# Substitutions in a nanobody against a Marinimicrobia DUF5666 protein

The target is a DUF5666 domain-containing protein from a Marinimicrobia bacterium: MRKLFFIAVLFIFVVCEDEEEPLEEPLCNIKATLEDYSDLDGCGFVIMLKDSTILEIGDYDEEPDFSFRDGMAVNISYEQMESIATICMVGPIVRITCMEKNGNDG

The starting binder is a 118-residue nanobody (VHH): QLQLVESGGGLVQAGGSLRLSCTASGSYTAQGWFRQGPGKEREFVASIRVSSGETYYADSVKGRFTISRDNAKNTLYLQMNSLKSEDTAVYYCAAVAEGSTSRPLDHWGKGTRVTVSS

Predicted starting complex, target first:
Amino acid sequence: MRKLFFIAVLFIFVVCEDEEEPLEEPLCNIKATLEDYSDLDGCGFVIMLKDSTILEIGDYDEEPDFSFRDGMAVNISYEQMESIATICMVGPIVRITCMEKNGNDG
Amino acid sequence: QLQLVESGGGLVQAGGSLRLSCTASGSYTAQGWFRQGPGKEREFVASIRVSSGETYYADSVKGRFTISRDNAKNTLYLQMNSLKSEDTAVYYCAAVAEGSTSRPLDHWGKGTRVTVSS
Repeated sequence: MRKLFFIAVLFIFVVCEDEEEPLEEPLCNIKATLEDYSDLDGCGFVIMLKDSTILEIGDYDEEPDFSFRDGMAVNISYEQMESIATICMVGPIVRITCMEKNGNDG
Repeated sequence: QLQLVESGGGLVQAGGSLRLSCTASGSYTAQGWFRQGPGKEREFVASIRVSSGETYYADSVKGRFTISRDNAKNTLYLQMNSLKSEDTAVYYCAAVAEGSTSRPLDHWGKGTRVTVSS
């Protein structure tokens, strides 16, 4: 007398979702120019946007791995920093969330 | 220390004008205006370099506000035209002392209140 049911263990192993990251490029897409304002008291390099707005750099999420040069084209993303003023005082102060060289600088 | 004294705040109707003043009692390389609206962070408004006269403006005020100095009186001005309700804030004068290396900035006035009514 056969009384054993084979319990088929239906563990449906949902294949671990291969969540391929979107092939989307980083959101480092604001075109800007680094400018050397070191001749002004309390200033160093600043960022000039296409509309001539000036941003002061207050912090980085990750420091760039390249040396700054006056007039260098960059792509950036940034967030405005809270209630901070510096002695440079030429514009809003930002935290740089991304910065990359923009161009075919050899 | 009485280095910065603001004045000229008040109540004004939208579309109106006000002129703020900041009298300073020291030597500065730069001066500027900041503002803090109700429930908002303090934000940069405008600045001027004392020696060159070069001026810088936040995008939200370009074309409406004019910063200037009277060097003889050591006085900073902010001419505010075409005022909007979003310009309602406490306005702070700030200055960079000659020879200062401090960061963040530590020379502020007590503020003057501007209220823009509809």

The site comprises a largely hydrophobic target loop from Glu82 to Gly91, a second loop bearing Tyr37 and Leu40, and a strand bearing Thr53, Ile54 and Glu56. All structures and binding effects here are computed, and none has been measured.

Numbering is sequential along each chain and follows no antibody scheme. Substitutions are always in the binder, whose variable loops are called CDRs. Each variant is built on, and compared with, the best design so far.

1. If the binder carried p.Ser102Thr, would its binding to the target get stronger? Prediction: No, it would stay about the same. This CDR3 serine only grazes target Ile87, and threonine does likewise, so the added methyl group apparently finds little to rest against. The starting design stays.

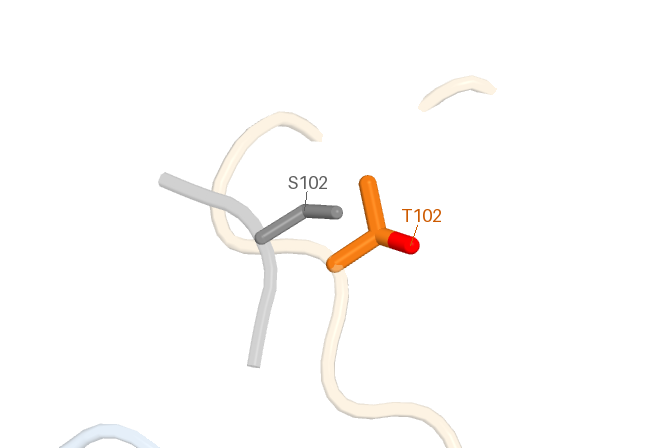
Close-up of p.Ser102Thr, with the old side chain gray and the new one orange; target residues, blue in other close-ups, are too distant to be drawn. Each close-up shows one of several predicted models, with close polar atoms joined by dashes; a bond that most other predictions lack is treated as absent in the text.

2. Up, down, or flat: binding after p.Arg49Asn? Prediction: Down. In CDR2, Arg49 lies against target Leu40 and hydrogen-bonds to the backbone of target Cys88. With asparagine, the binder cannot be placed reliably on the target. Asparagine can donate hydrogen bonds too, but it may be too short to reach. Arg49 stays.

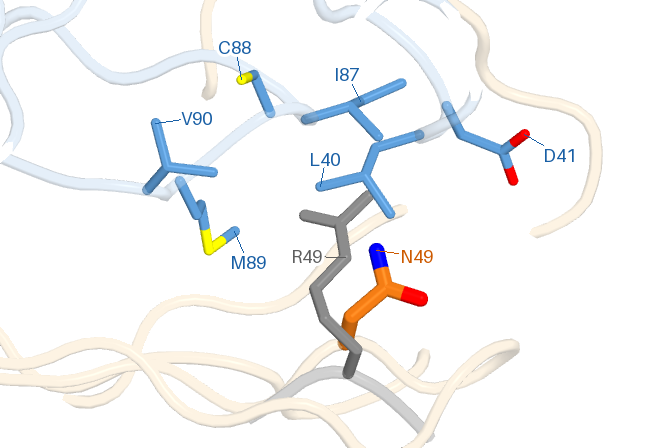
p.Arg49Asn beside target Leu40, Asp41 and Ile87 through Val90.

3. Good or bad for binding: p.Val96Pro? Prediction: Neither good nor bad. Val96, near the start of CDR3, rests on target Ile87. Proline keeps that contact and also reaches target Met89, with no evident benefit. The two compact, nonpolar residues seem interchangeable here, and the variant is set aside.

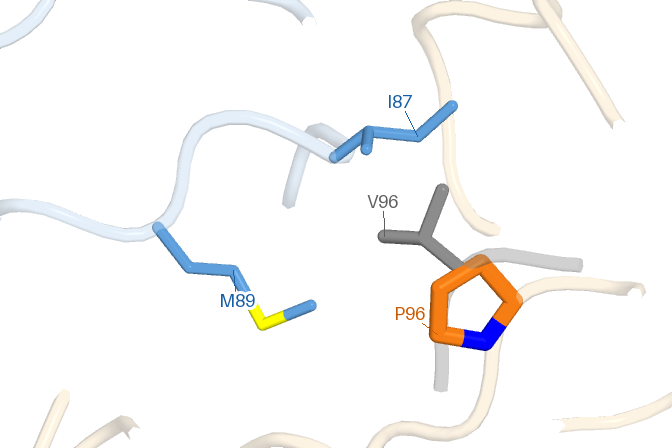
p.Val96Pro with target Ile87 and Met89, the old binder superimposed on the new pose.

4. Would the binder hold the target more tightly with p.Arg49Leu? Prediction: No, binding would weaken instead. No dependable bound arrangement emerges. Leucine could in principle match arginine's nonpolar contact with target Leu40, but its side chain cannot hydrogen-bond to the target Cys88 backbone, which may explain the decline. Arginine is kept.

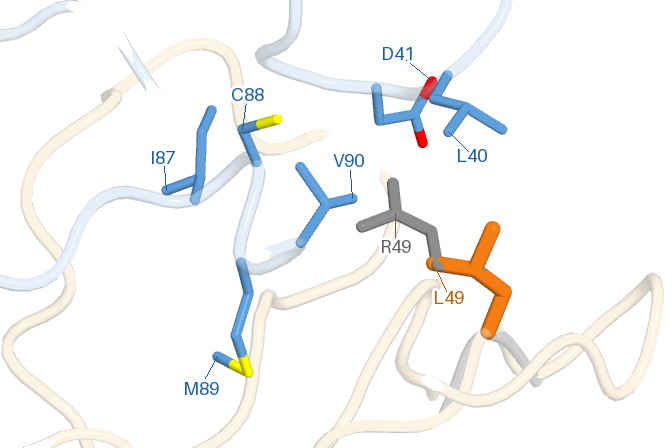
p.Arg49Leu overlaid on the earlier design's pose, near target Leu40, Asp41 and Ile87 through Val90.

5. Does binding go up, go down or stay flat after p.Ser47Leu? Prediction: Down. Ser47, at the edge of CDR2, sits against target Met89 and hydrogen-bonds to its backbone. Leucine leaves the binder's placement uncertain, plausibly because it is too bulky for such a close approach. The starting design remains the best so far.

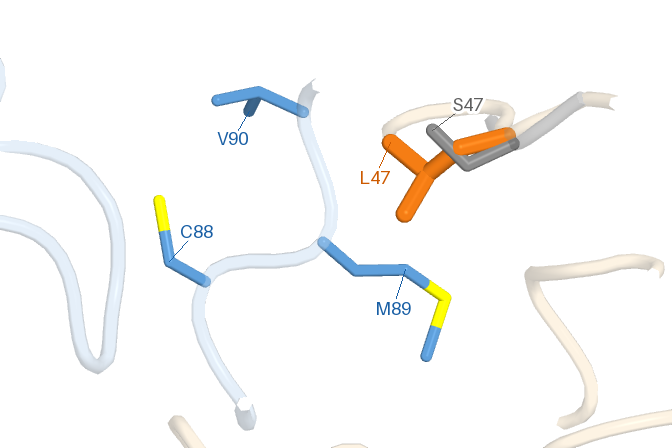
p.Ser47Leu overlaid on the earlier design's pose, with target Cys88, Met89 and Val90.

6. Is p.Pro104Tyr good or bad for binding? Prediction: Good. The CDR3 proline only brushes target Ala85, whereas tyrosine lies against target Ile84 and Thr86. Its broad ring probably covers loop surface that proline leaves exposed. Elsewhere, binder Asp59 gains a hydrogen bond to target Thr53. This variant becomes the best design so far.

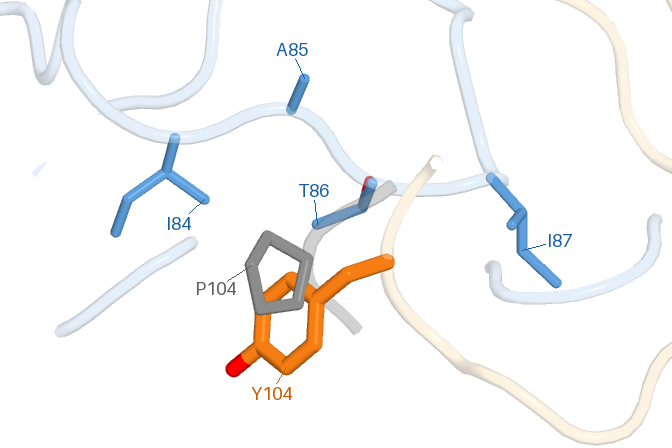
p.Pro104Tyr beside target Ile84, Ala85, Thr86 and Ile87.

7. If the binder carried p.Leu105Tyr, would binding get stronger? Prediction: No, it would weaken greatly. In CDR3, Leu105 nestles among target Ala85, Thr86, Ile87 and Met89, and shares a backbone hydrogen bond with that alanine. Tyrosine yields no credible complex, suggesting that its long, rigid ring does not fit this space. Leu105 stays.

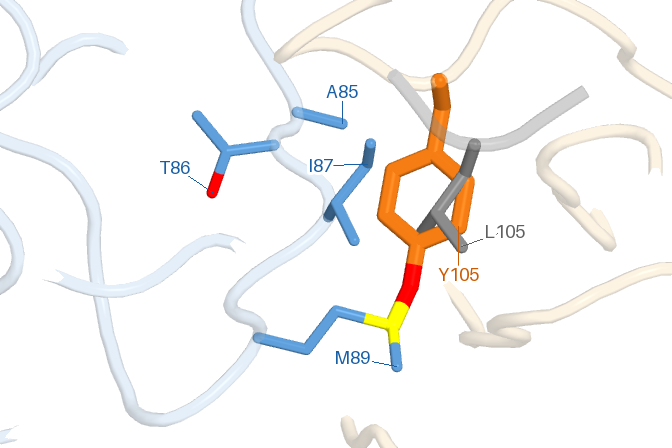
p.Leu105Tyr among target Ala85, Thr86, Ile87 and Met89.

8. Up, down, or flat: binding after p.Arg49Pro? Prediction: Down. Proline preserves the contact with target Leu40 but loses the hydrogen bond to the target Cys88 backbone. Nonpolar contact alone seems unable to replace arginine, although proline may also constrain CDR2. The variant is dropped.

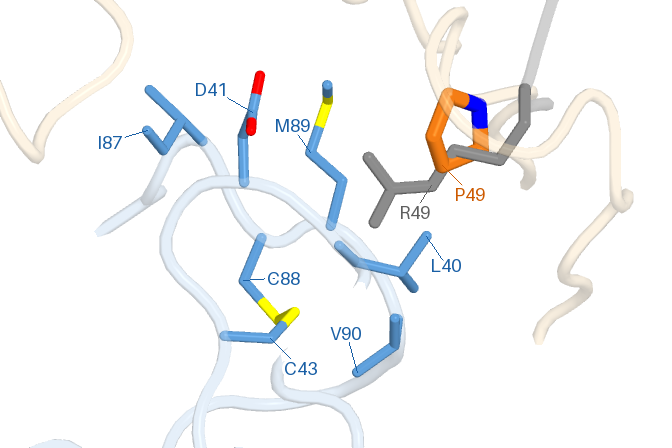
p.Arg49Pro with target Leu40, Asp41, Cys43 and Ile87 through Val90.

9. Good or bad for binding: p.Tyr56Phe + p.Arg103Val + p.Leu105Ser? Prediction: Bad. Just after CDR2, Phe56 keeps tyrosine's contacts with target Ile54 and Val90. In CDR3, Val103 still touches target Thr86 and bonds backbone to backbone with target Ile87, but arginine's salt bridge to target Glu56 is gone. Binder Ser105 retains its backbone bond and contact with target Ala85 while losing target Thr86, Ile87 and Met89. The bond from binder Asp59 to target Thr53 also disappears. The lost charge pair and hydrophobic contacts are likely causes, though their shares cannot be separated. The combination is not kept.

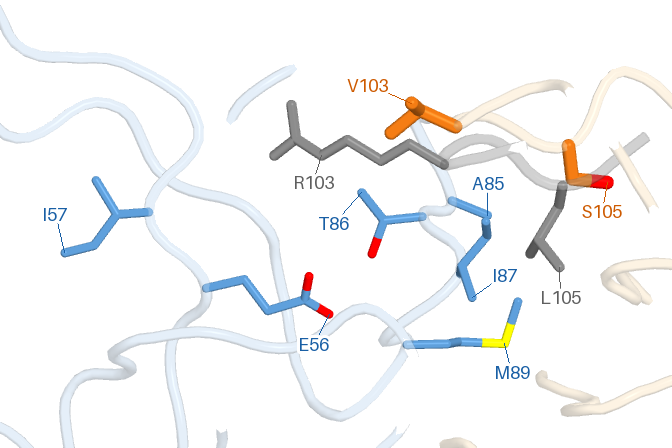
p.Arg103Val + p.Leu105Ser with target Glu56, Ile57, Ala85, Thr86, Ile87 and Met89.

10. Would p.Leu105Gly make binding stronger? Prediction: No, it would weaken. Glycine removes the side chain that sits among target Ala85, Thr86, Ile87 and Met89, and the binder has no well-defined position on the target. Given that tyrosine also fares poorly, this spot seems to favor a medium-sized hydrophobic residue. Leucine remains.

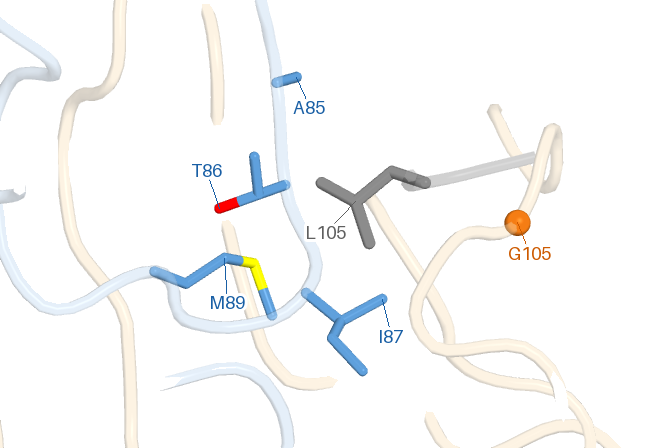
p.Leu105Gly overlaid on the earlier design's pose, with target Ala85, Thr86, Ile87 and Met89.

11. Up, down, or flat: binding after p.Arg49Leu, now in a binder carrying Tyr104? Prediction: Down. This time the complex can be modelled, and leucine touches target Leu40 without arginine's bond to target Cys88. Binder Phe44 gains contact with target Pro92, while binder Asp59 loses its bond to target Thr53. As with proline, the missing hydrogen bond to the target backbone is a plausible cause. Arg49 is retained.

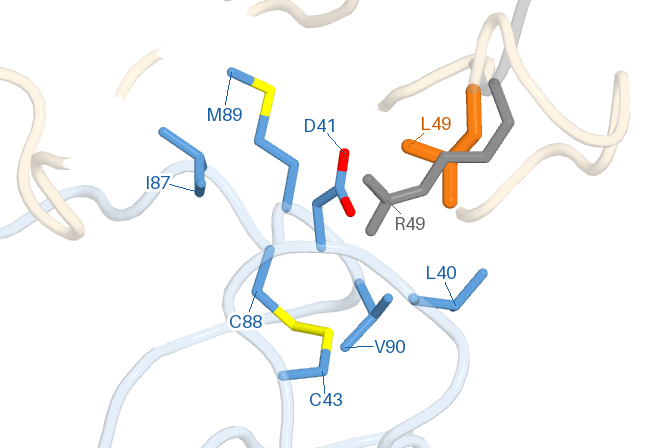
p.Arg49Leu near target Leu40, Asp41, Cys43 and Ile87 through Val90.

12. Is p.Gly32Ser good or bad for binding? Prediction: Very bad. Gly32, just after CDR1, has only marginal contact with target Met89, yet serine leaves no trustworthy bound structure. That contact alone does not explain so large a drop; perhaps there is no room for any side chain. Glycine stays.

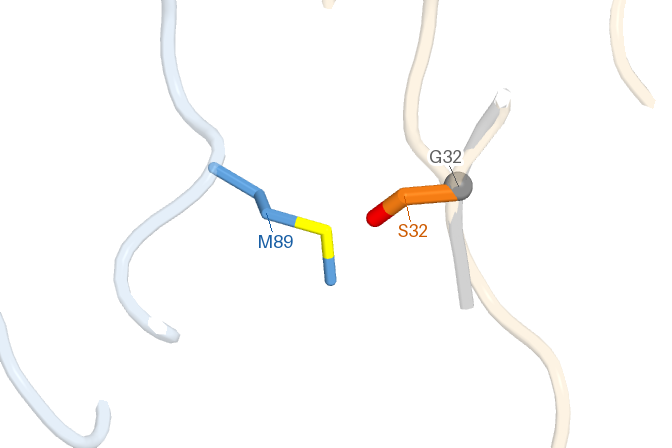
p.Gly32Ser overlaid on the earlier design's pose, beside target Met89.

13. If the binder carried p.Gln31Ala + p.Tyr56Phe + p.Val96Pro, would binding get stronger? Prediction: Yes, it would. At the end of CDR1, Ala31 skims target Met89 just as glutamine does, and binder Pro96 keeps valine's contact with target Ile87. Binder Phe56 adds target Leu40 to its contacts with target Ile54 and Val90, a nonpolar cluster that may suit a ring without a hydroxyl. No single substitution can take the credit, and proline alone is neutral in variant 3. All three join Tyr104 in the best design so far.

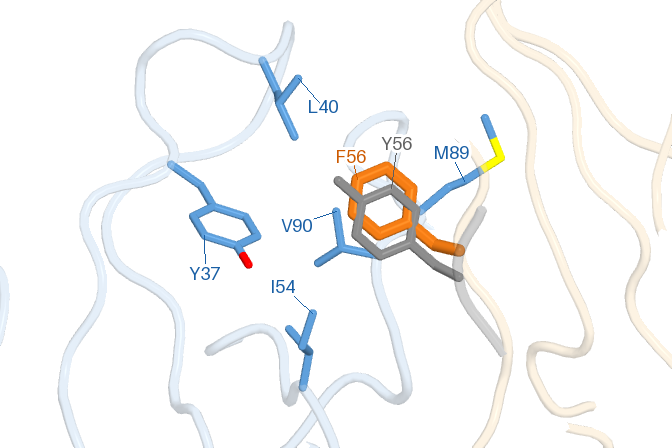
p.Tyr56Phe with target Tyr37, Leu40, Ile54, Met89 and Val90.

14. Does binding go up, go down or stay flat after p.Ser47Gly? Prediction: Flat. Glycine gives up serine's hydrogen bond and most of its contact with target Met89, and the binder shifts. Binder Phe34 and Phe44 leave that methionine, and binder Glu41 leaves target Glu82. In exchange, binder Ala30 meets target Ile87, binder Phe34 meets target Ile84, and binder Phe44 bonds backbone to backbone with target Glu82. These gains may offset the losses, so small size seems to matter more here than the hydroxyl. Ser47 stays.

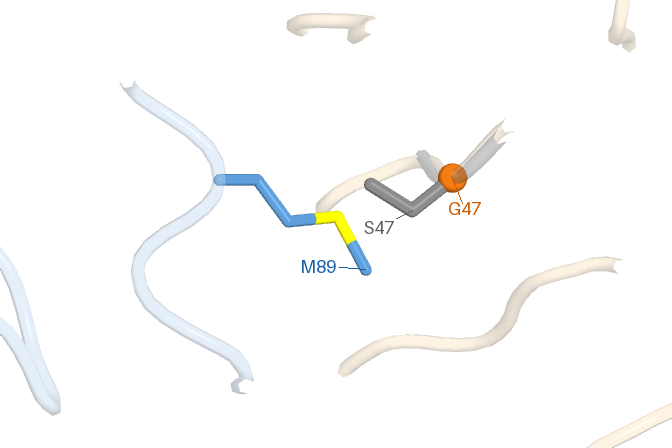
p.Ser47Gly beside target Met89, the old binder superimposed on the new pose.

15. Good or bad for binding: p.Arg103Tyr? Prediction: Bad. Tyrosine keeps the contact with target Thr86 and the backbone bond to target Ile87, and now also rests against target Gly42 and Ile87. However, the salt bridge to target Glu56 is lost, as is a hydrogen bond that binder Arg49 makes to the target Ile87 backbone at this stage. The extra packing apparently cannot repay these polar losses. Arg103 is kept.

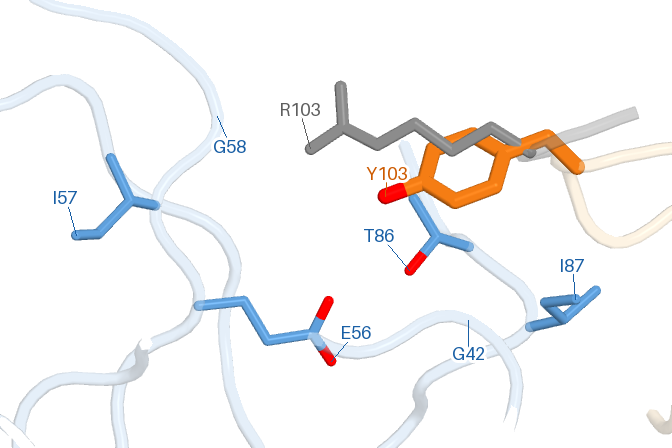
p.Arg103Tyr with target Gly42, Glu56, Ile57, Gly58, Thr86 and Ile87.

16. Would the binder hold the target more tightly with p.Pro96Phe? Prediction: No, binding would be much weaker. Proline rests on target Ile87, whereas phenylalanine gives no convincing bound arrangement. Since valine and proline both fit, the large ring probably crowds the interface or distorts CDR3. Proline remains.

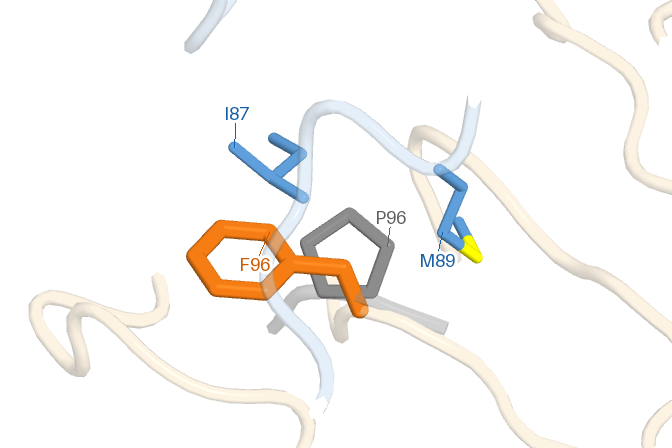
p.Pro96Phe beside target Ile87 and Met89.

17. Up, down, or flat: binding after p.Tyr104Lys? Prediction: Sharply down. The ring covering target Ile84 and Thr86 is removed, and the binder's placement becomes unreliable. Proline is tolerated here without those contacts, so lysine may carry a further cost, perhaps from placing a charge against a largely nonpolar surface. Tyr104 stays.

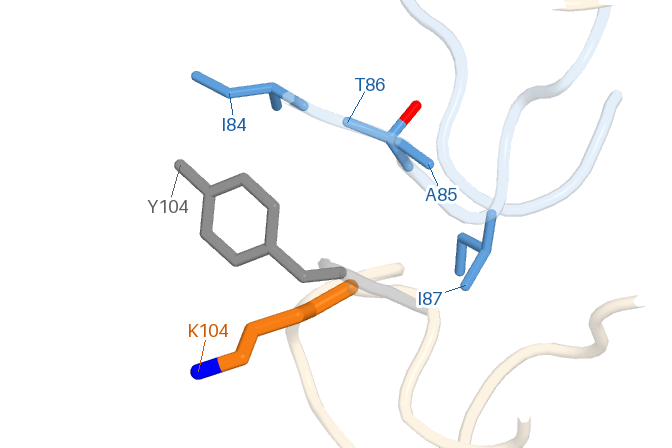
p.Tyr104Lys overlaid on the earlier design's pose, with target Ile84 through Ile87.

18. Good or bad for binding: p.Glu54Arg? Prediction: Good. In CDR2, glutamate only grazes target Leu40, and arginine lightly brushes target Tyr37 and Leu40. These faint contacts do not explain the gain. Reversing the charge may suit an acidic target, which has Asp41 in the same loop, but no new salt bridge appears. The substitution is carried forward.

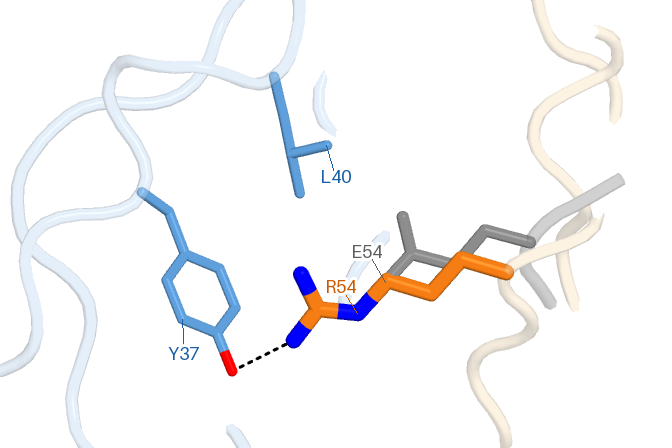
p.Glu54Arg near target Tyr37 and Leu40.

The best design overall is variant 18, carrying p.Gln31Ala + p.Glu54Arg + p.Tyr56Phe + p.Val96Pro + p.Pro104Tyr: QLQLVESGGGLVQAGGSLRLSCTASGSYTAAGWFRQGPGKEREFVASIRVSSGRTFYADSVKGRFTISRDNAKNTLYLQMNSLKSEDTAVYYCAAPAEGSTSRYLDHWGKGTRVTVSS

It is predicted to bind far better than the starting design, with moderate confidence in the modelled interface.

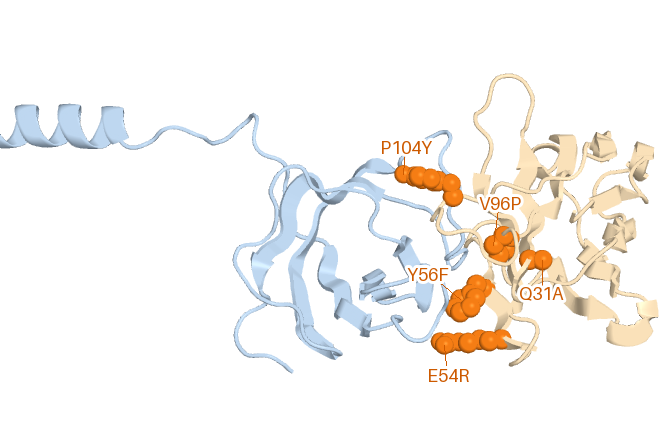
The whole final complex, with the target pale blue, the binder pale orange and the side chains that differ from the start as orange spheres.

What does this target want from a binder? The predictions favor nonpolar cover for the target loop from Ile84 to Val90. On the binder, that means tyrosine at 104, leucine at 105 and a compact proline or valine at 96, supported by framework residues Phe34, Phe44 and Trp108. An aromatic ring at binder position 56 extends the cover to target Tyr37, Leu40 and Ile54, although phenylalanine there, like alanine at 31, is favored only as part of a combination.

They also favor polar anchors: binder Arg49 reaching the backbone of target Ile87 and Cys88, binder Arg103 pairing with target Glu56, and the CDR3 backbone bonding to target Ala85 and Ile87. At the rim, binder position 54 does better with arginine than with glutamate. The binder changes they argue against are replacing Arg49 or Arg103, adding bulk at 32, 47 or 96, putting lysine at 104, and exchanging Leu105 for a much larger or smaller residue.